The target was a YlxR domain-containing protein from Microbacteriaceae.

Target sequence: MEPVRTCVGCRSRAPRSSLLRVVAQDSELVVDPSATRPGRGAWLHPVEECLELALKRRAFGRALRVEGTLDTATIRSQFIRTG

Starting nanobody sequence: QVQLVESGGGLVQAGGSLRLSCAASGSTSSIKTMGWYRQAPGKQRELVAAIIKGRVIWYGDFVKGRFTISRGNAKNTVYLQMNSLSVEDTAVYYCAADRRWNIGSDMDYWGQGTQVTVSS

Predicted starting complex, target first:
């Protein structure tokens, strides 16, 4: 059985393979699409709705155990459709 | 600009197999997600399978292990191997791709679709 993780956005459990890994690097949220970067990770469904929920609730700081402000600009641009 | 071209559809007997192919061309380095979707007459389009960097991230519940999505190395090509087909699998199958981390129904790029018809 494949490991399960909880999406930090919608809070539903899902197979790890169905989720994107997000890490903190230099106080910036970074997607780790291969799930190979070292350190603590947060897991997220690859859909805009789940990112927006996680950001609104400040779930990444809690999940990644990071003090201070996380920069969200890049990850927002990689999920949110423009135009 | 990205163009997606599907191939491999057709008529097949129930229990049979088909392999769909999707070739992406153009500015493909910006693509983060690719997937296969299907739409039968009178039904909403539904996600069949999704893939990121060769890592499969989702199959629809109706797939039940019968389909396999994969990615080719040398071309930006995605495949859908469909086995144990039944009449309920009859639909137009679409390849789709997105520049965001998005596997929902609102993808940036869509192919023209390829018809799959399963006869009993």
């Amino acid at each position: 059985m494949e490991p399960v993780r909880t999406c930090v956005g919608c809070r539903s459990r899902a197979p790890r393979s169905s989720l994107l890994r997000v890490v903190a690097q230099d106080s910036e949220l970074v997607v780790d699409p291969s799930a190979t970067r070292p350190g603590r990770g947060a897991w997220l469904h690859p859909v805009e709705e789940c990112l927006e929920l996680a950001l609104k609730r400040r779930a990444f700081g809690r999940a990644l155990r990071v003090e201070g402000t996380l920069d969200t600009a890049t990850i927002r641009s990689q999920f949110i459709r423009t135009g | 600009q990205v163009q997606l071209v599907e191939s491999g559809g057709g008529l097949v007997q129930a229990g049979g197999s088909l392999r769909l192919s999707c070739a992406a061309s153009g500015s493909t380095s910006s693509i983060k997600t690719m997937g296969w979707y299907r739409q039968a007459p009178g039904k909403q389009r539904e996600l069949v399978a999704a893939i990121i960097k060769g890592r499969v991230i989702w199959y629809g519940d109706f797939v039940k292990g019968r389909f396999t999505i994969s990615r080719g190395n040398a071309k930006n090509t995605v495949y859908l191997q469909m086995n144990s087909l039944s009449v309920e699998d009859t639909a137009v199958y679409y390849c789709a791709a997105d520049r965001r981390w998005n596997i929902g129904s609102d993808m940036d790029y869509w192919g023209q679709g390829t018809q799959v018809t399963v006869s009993s």

All structures and changes in binding described here were predicted by computation, and none was confirmed by measurement.

## Variant 1: K53S and M107P

With K53S in CDR2 and M107P in CDR3 (numbered sequentially along the chain), predicted affinity fell below that of the starting design. Binder K53 had rested against target P33, whereas the shorter serine met target P46 in a different binding pose. Proline lost the faint contact that M107 had made with target R81. Neither substitution could be blamed alone, and the starting design remained the running best.

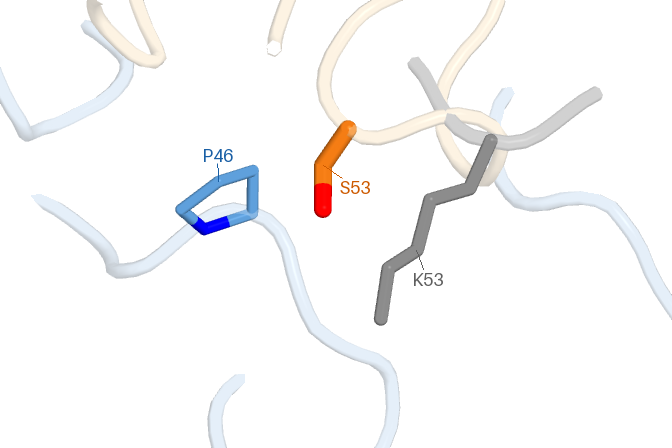
K53S near target P46, with the old binder overlaid on the new pose, the old side chain in gray, the new in orange and the target in blue. The close-ups each come from a single predicted structure, whose polar contacts are dashed; the text follows the consensus of the predictions, so the two can differ.

## Variant 2: W101V

The W101V variant was predicted to perform worse than the running best. In CDR3, W101 had packed against target L20, V31, P33, Q78 and F79, and its hydrogen bonding to Q78 included a backbone pairing. With valine, no reliable binding pose emerged. Valine is hydrophobic but was probably too small to span this largely nonpolar patch.

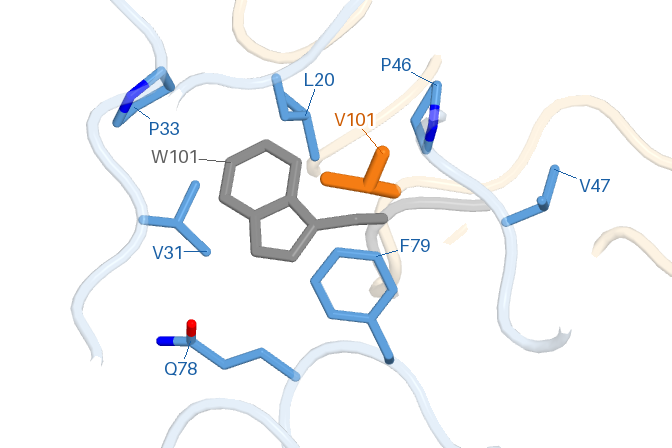
W101V overlaid on the earlier pose, among target L20, V31, P33, Q78 and F79.

## Variant 3: R100A and W101R

Together, R100A and W101R were a large predicted loss for binding. Binder R100 had lain along target Q78 through R81 and hydrogen-bonded to the backbone of I80. Alanine lacks that reach, while arginine at 101 would bring a charge into the tryptophan's nonpolar site. Either could explain why the binder could not be placed with confidence.

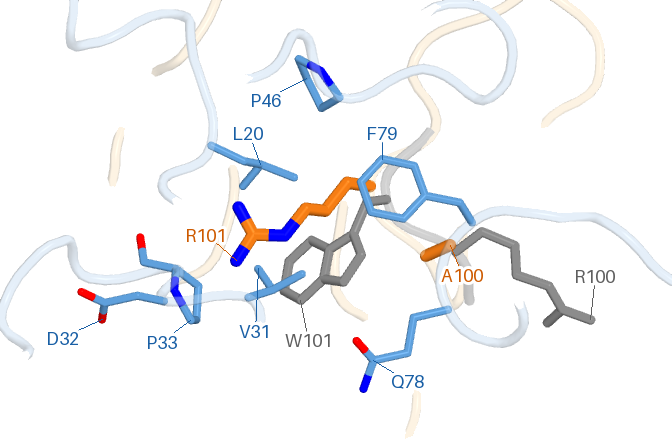
R100A and W101R on the earlier pose, near target L20, V31, P33, Q78 and F79.

## Variant 4: R100S

With R100S alone, predicted affinity dropped sharply. The pose became uncertain even though binder W101 was retained, so position 100 mattered in itself. Serine can form hydrogen bonds, but it was probably too short to reach the backbone of target I80 or cover the neighboring residues.

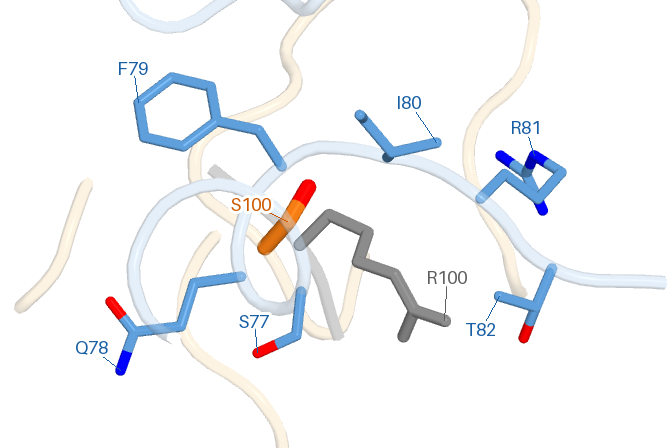
R100S on the earlier pose, beside target S77 through T82.

## Variant 5: I57L

The I57L variant performed far worse than the running best in the prediction. In CDR2, I57 had only grazed target S17, S18 and P46, yet leucine left no dependable pose. The substitution merely moves a side-chain branch, and those light contacts did not explain so large an effect.

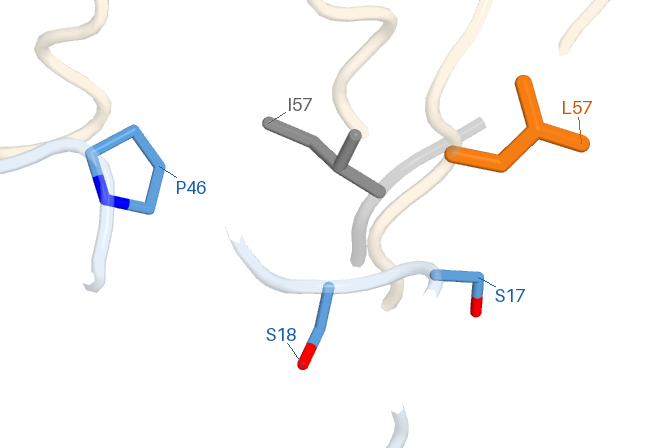
I57L on the earlier pose, near target S17, S18 and P46.

## Variant 6: G104Y

G104Y was predicted to be roughly binding-neutral and was not carried forward. The CDR3 glycine had brushed target V47, while tyrosine found no lasting partner. Elsewhere, binder I52 moved from target L20 to P46, binder V56 met target S18 and L19, and binder R55 lost its hydrogen bonds to the backbone of target S17 and P33. These gains and losses may have offset each other.

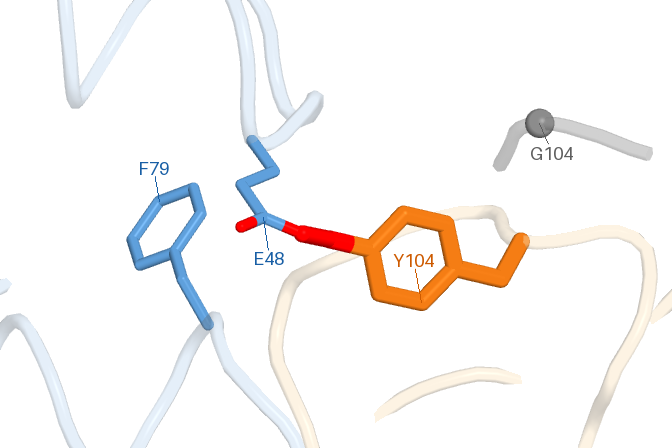
G104Y with target E48 and F79.

## Variant 7: W101I

With W101I, expected affinity decreased greatly, and no credible pose remained. Like valine, isoleucine offers a compact, branched surface in place of a broad, flat ring. The result suggested that hydrophobicity alone was insufficient to bridge target L20, V31, P33 and F79.

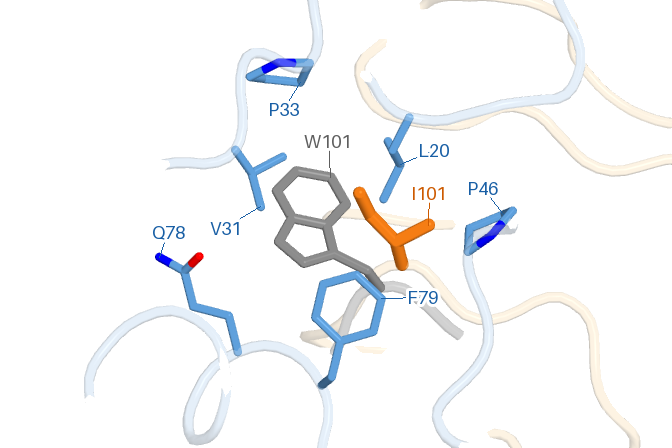
W101I on the earlier pose, among target L20, V31, P33, Q78 and F79.

## Variant 8: W101D

The W101D variant was computed to bind far worse than the running best, and its placement was unresolved. Aspartate removed the ring that had covered target L20, V31 and F79. Burying a carboxylate there would probably also mean stripping away its water with little compensation.

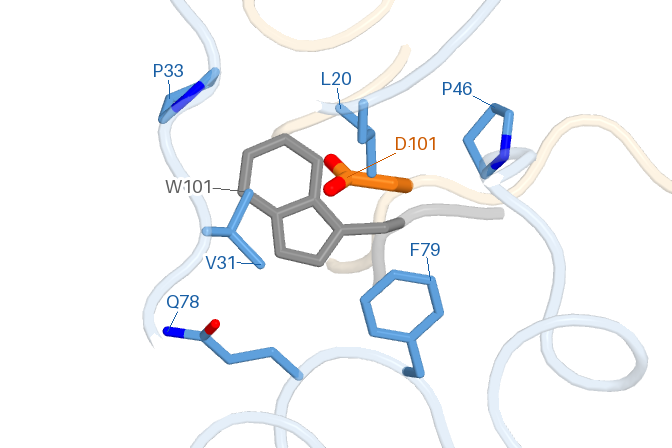
W101D on the earlier pose, facing target L20, V31, P33, Q78 and F79.

## Variant 9: R55K and R100Y

Pairing R55K with R100Y was a heavy loss for predicted binding and gave no trustworthy pose. In CDR2, R55 had hydrogen-bonded to the backbone of target S17, L19 and P33, a network that lysine's amine might struggle to reproduce. At binder position 100, a rigid tyrosine might follow target Q78 through R81 less well than a flexible arginine. The two effects could not be separated.

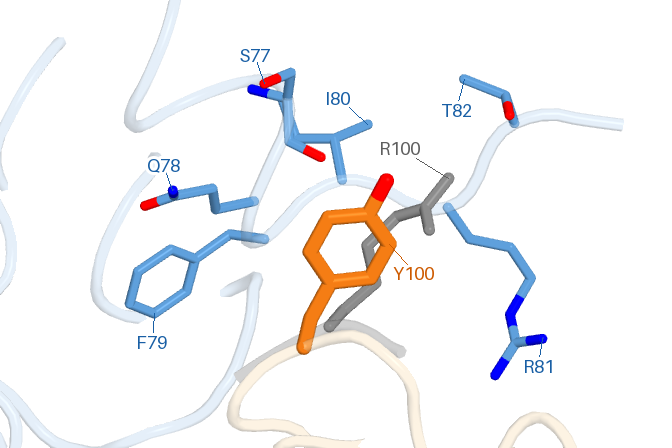
R100Y on the earlier pose, alongside target S77 through T82.

## Variant 10: R100T and W101V

When R100T accompanied W101V, predicted affinity fell steeply. Both substitutions shortened side chains that had covered target Q78 and F79, and the complex could not be modelled reliably. Since W101V alone had been less damaging, losing the arginine probably added a penalty of its own.

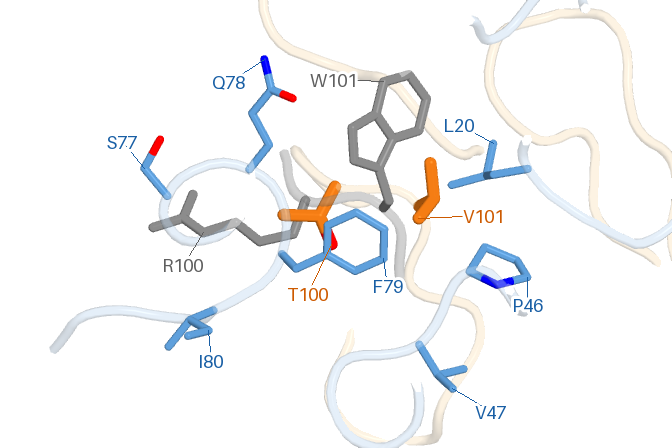
R100T and W101V on the earlier pose, near target L20, P46, Q78, F79 and I80.

## Variant 11: W58V and R100N

The variant carrying W58V and R100N was predicted to perform worse than the running best, with no convincing pose. In CDR2, W58 had made no persistent target contact, whereas R100 had lain against target Q78 through R81. The short asparagine was therefore the likelier cause, in keeping with R100S, although this pair did not isolate it.

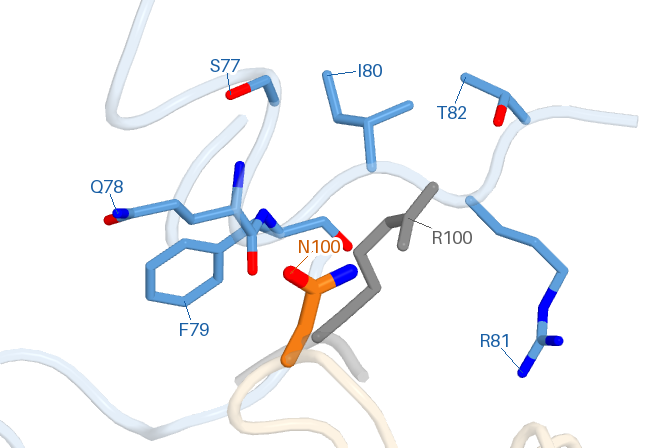
R100N on the earlier pose, beside target S77 through T82.

## Variant 12: I103P

I103P was a large computed loss for binding and left the pose undefined. In CDR3, I103 had packed against target P46 and shared a backbone hydrogen bond with it. Proline has no amide hydrogen to donate and restricts the backbone, so it probably broke that bond and may have distorted the loop.

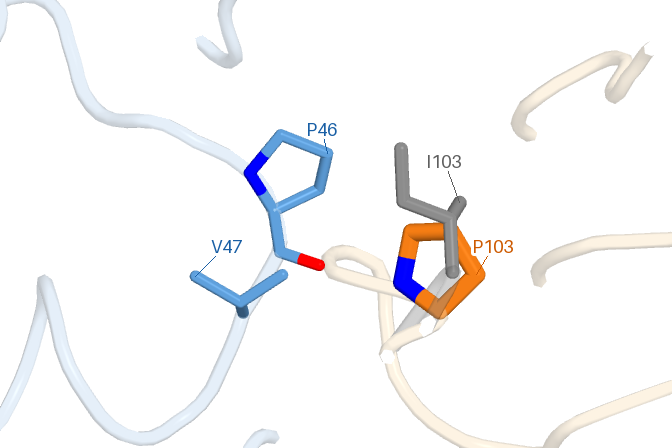
I103P on the earlier pose, next to target P46 and V47.

## Variant 13: M107E

With M107E, predicted affinity declined severely, and no well-defined complex emerged. Binder M107 had only skimmed target R81, so its contacts did not account for the result. A glutamate might seem suited to that arginine, but binder D98, D106 and D108 already formed salt bridges with it. Another acid may have crowded too much negative charge into CDR3.

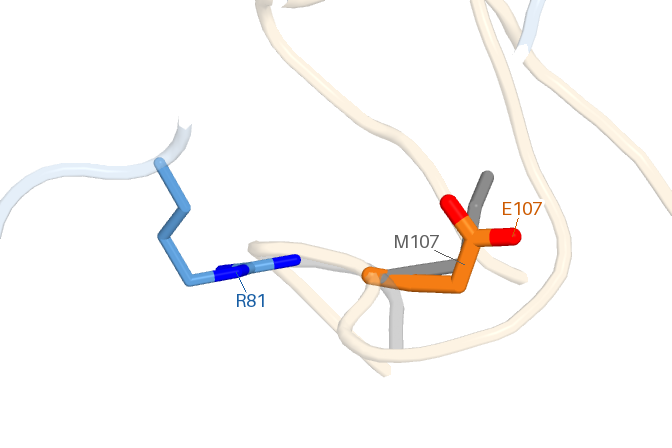
M107E on the earlier pose, near target R81.

## Variant 14: I57H

The I57H variant was predicted to perform far better than the running best, and replaced it. Where isoleucine had made glancing contacts, H57 formed a backbone-to-backbone hydrogen bond with target S17. Binder V56 gained packing against target S18 and L20, as did binder I103 against target V47. In exchange, binder I52 left target L20, and binder R55 lost its bonds to target S17 and P33.

Because the new bond involved the main chain, histidine probably helped indirectly, perhaps by letting CDR2 settle against the polar serines of the target helix.

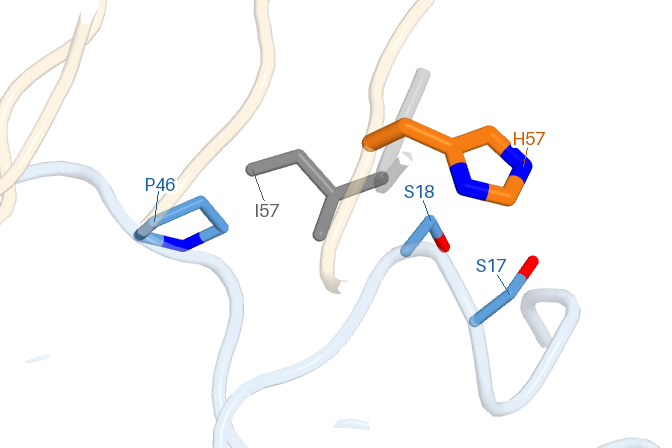
I57H with target S17, S18 and P46.

## Variant 15: R100N and I103V

Added to the H57 design, R100N and I103V were a major predicted loss for binding, and the pose became unreliable. Binder R100 had packed against target Q78, F79 and R81 despite sharing a positive charge with R81, and binder I103 had leaned on target V47. Lost packing from either shortened side chain may have outweighed any relief of charge repulsion.

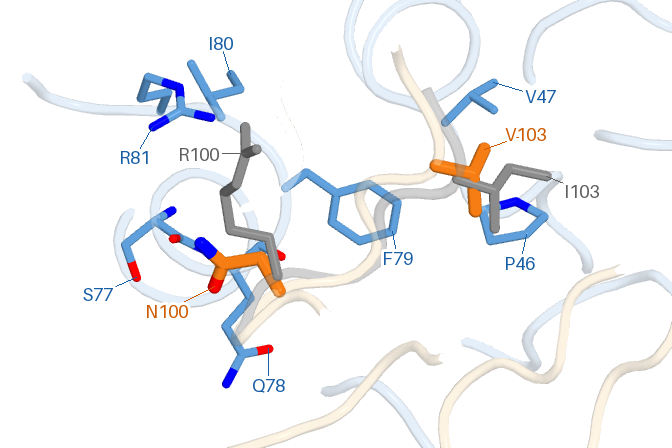
R100N and I103V on the earlier pose, with target P46, V47 and S77 through R81.

## Variant 16: W58V and M107P

With W58V and M107P added to the H57 design, predicted affinity increased, and this variant became the running best. Binder W58 had by now come to rest on target H45, whereas the smaller valine lightly touched target S18 and P46. Proline, like methionine, had only marginal contact with target R81.

Elsewhere, binder I52 and K53 gained packing against target L20 and P33, respectively, and binder R55 gained a hydrogen bond to the backbone of target L19. Binder K32 and I103 lost their respective contacts with target Q78 and V47. Less bulk may have let CDR2 sit closer, or proline may have steadied CDR3. Neither substitution was tested alone, and each had appeared in an unfavorable pair, so a pair's outcome was a poor guide to its members.

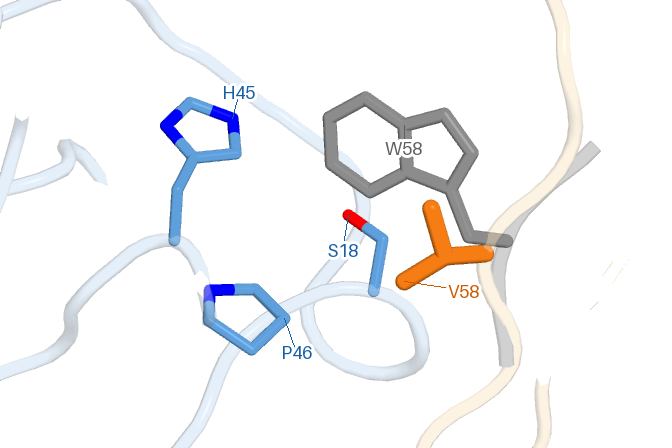
W58V with target S18, H45 and P46.

## Variant 17: H57M

The H57M variant was computed to perform far worse than the running best and was set aside. Methionine kept the backbone hydrogen bond with target S17, so that bond alone could not explain histidine's advantage. Histidine had also fared better than isoleucine, and leucine worse, which suggested that its ring shape or polarity mattered.

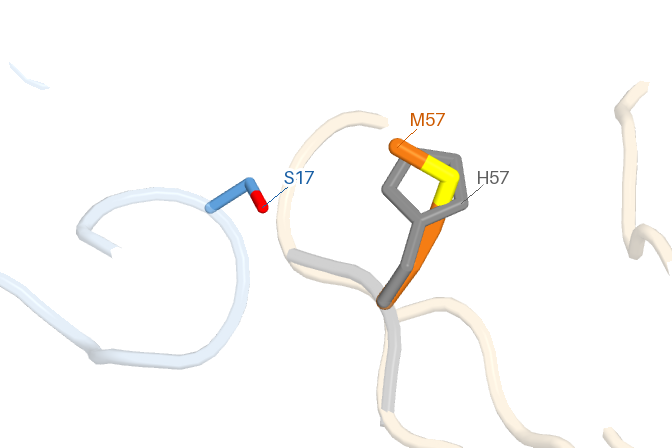
H57M beside target S17.

## The final design and the target's preferences

The best design overall was variant 16, which carried I57H, W58V and M107P and was predicted to bind far better than the start, with a confidently modelled interface.

Final sequence: QVQLVESGGGLVQAGGSLRLSCAASGSTSSIKTMGWYRQAPGKQRELVAAIIKGRVHVYGDFVKGRFTISRGNAKNTVYLQMNSLSVEDTAVYYCAADRRWNIGSDPDYWGQGTQVTVSS

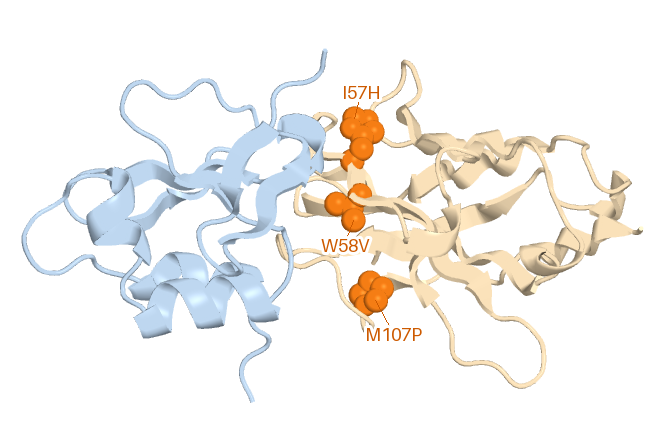
The final complex, with the target in pale blue, the binder in pale orange and the side chains changed by I57H, W58V and M107P as orange spheres.

In CDR3, the predictions favored a broad aromatic tryptophan at 101 against target L20, V31, P33, Q78 and F79, and a long arginine at 100 along target Q78, F79 and R81. They also favored isoleucine at 103, with its backbone free to bond to target P46. Binder D106 and D108, which were never varied, retained their salt bridges with target R81.

In CDR2, the predictions favored histidine at 57 beside target S17, accompanied by nonpolar I52 and V56 against target L20 and by R55 bonding to the target backbone. Valine at 58 and proline at 107 were favored as a pair in the presence of H57. The changes to avoid, by these predictions, were smaller or charged residues at 101, replacement of the arginine at 100, proline at 103, glutamate at 107 and aliphatic side chains at 57.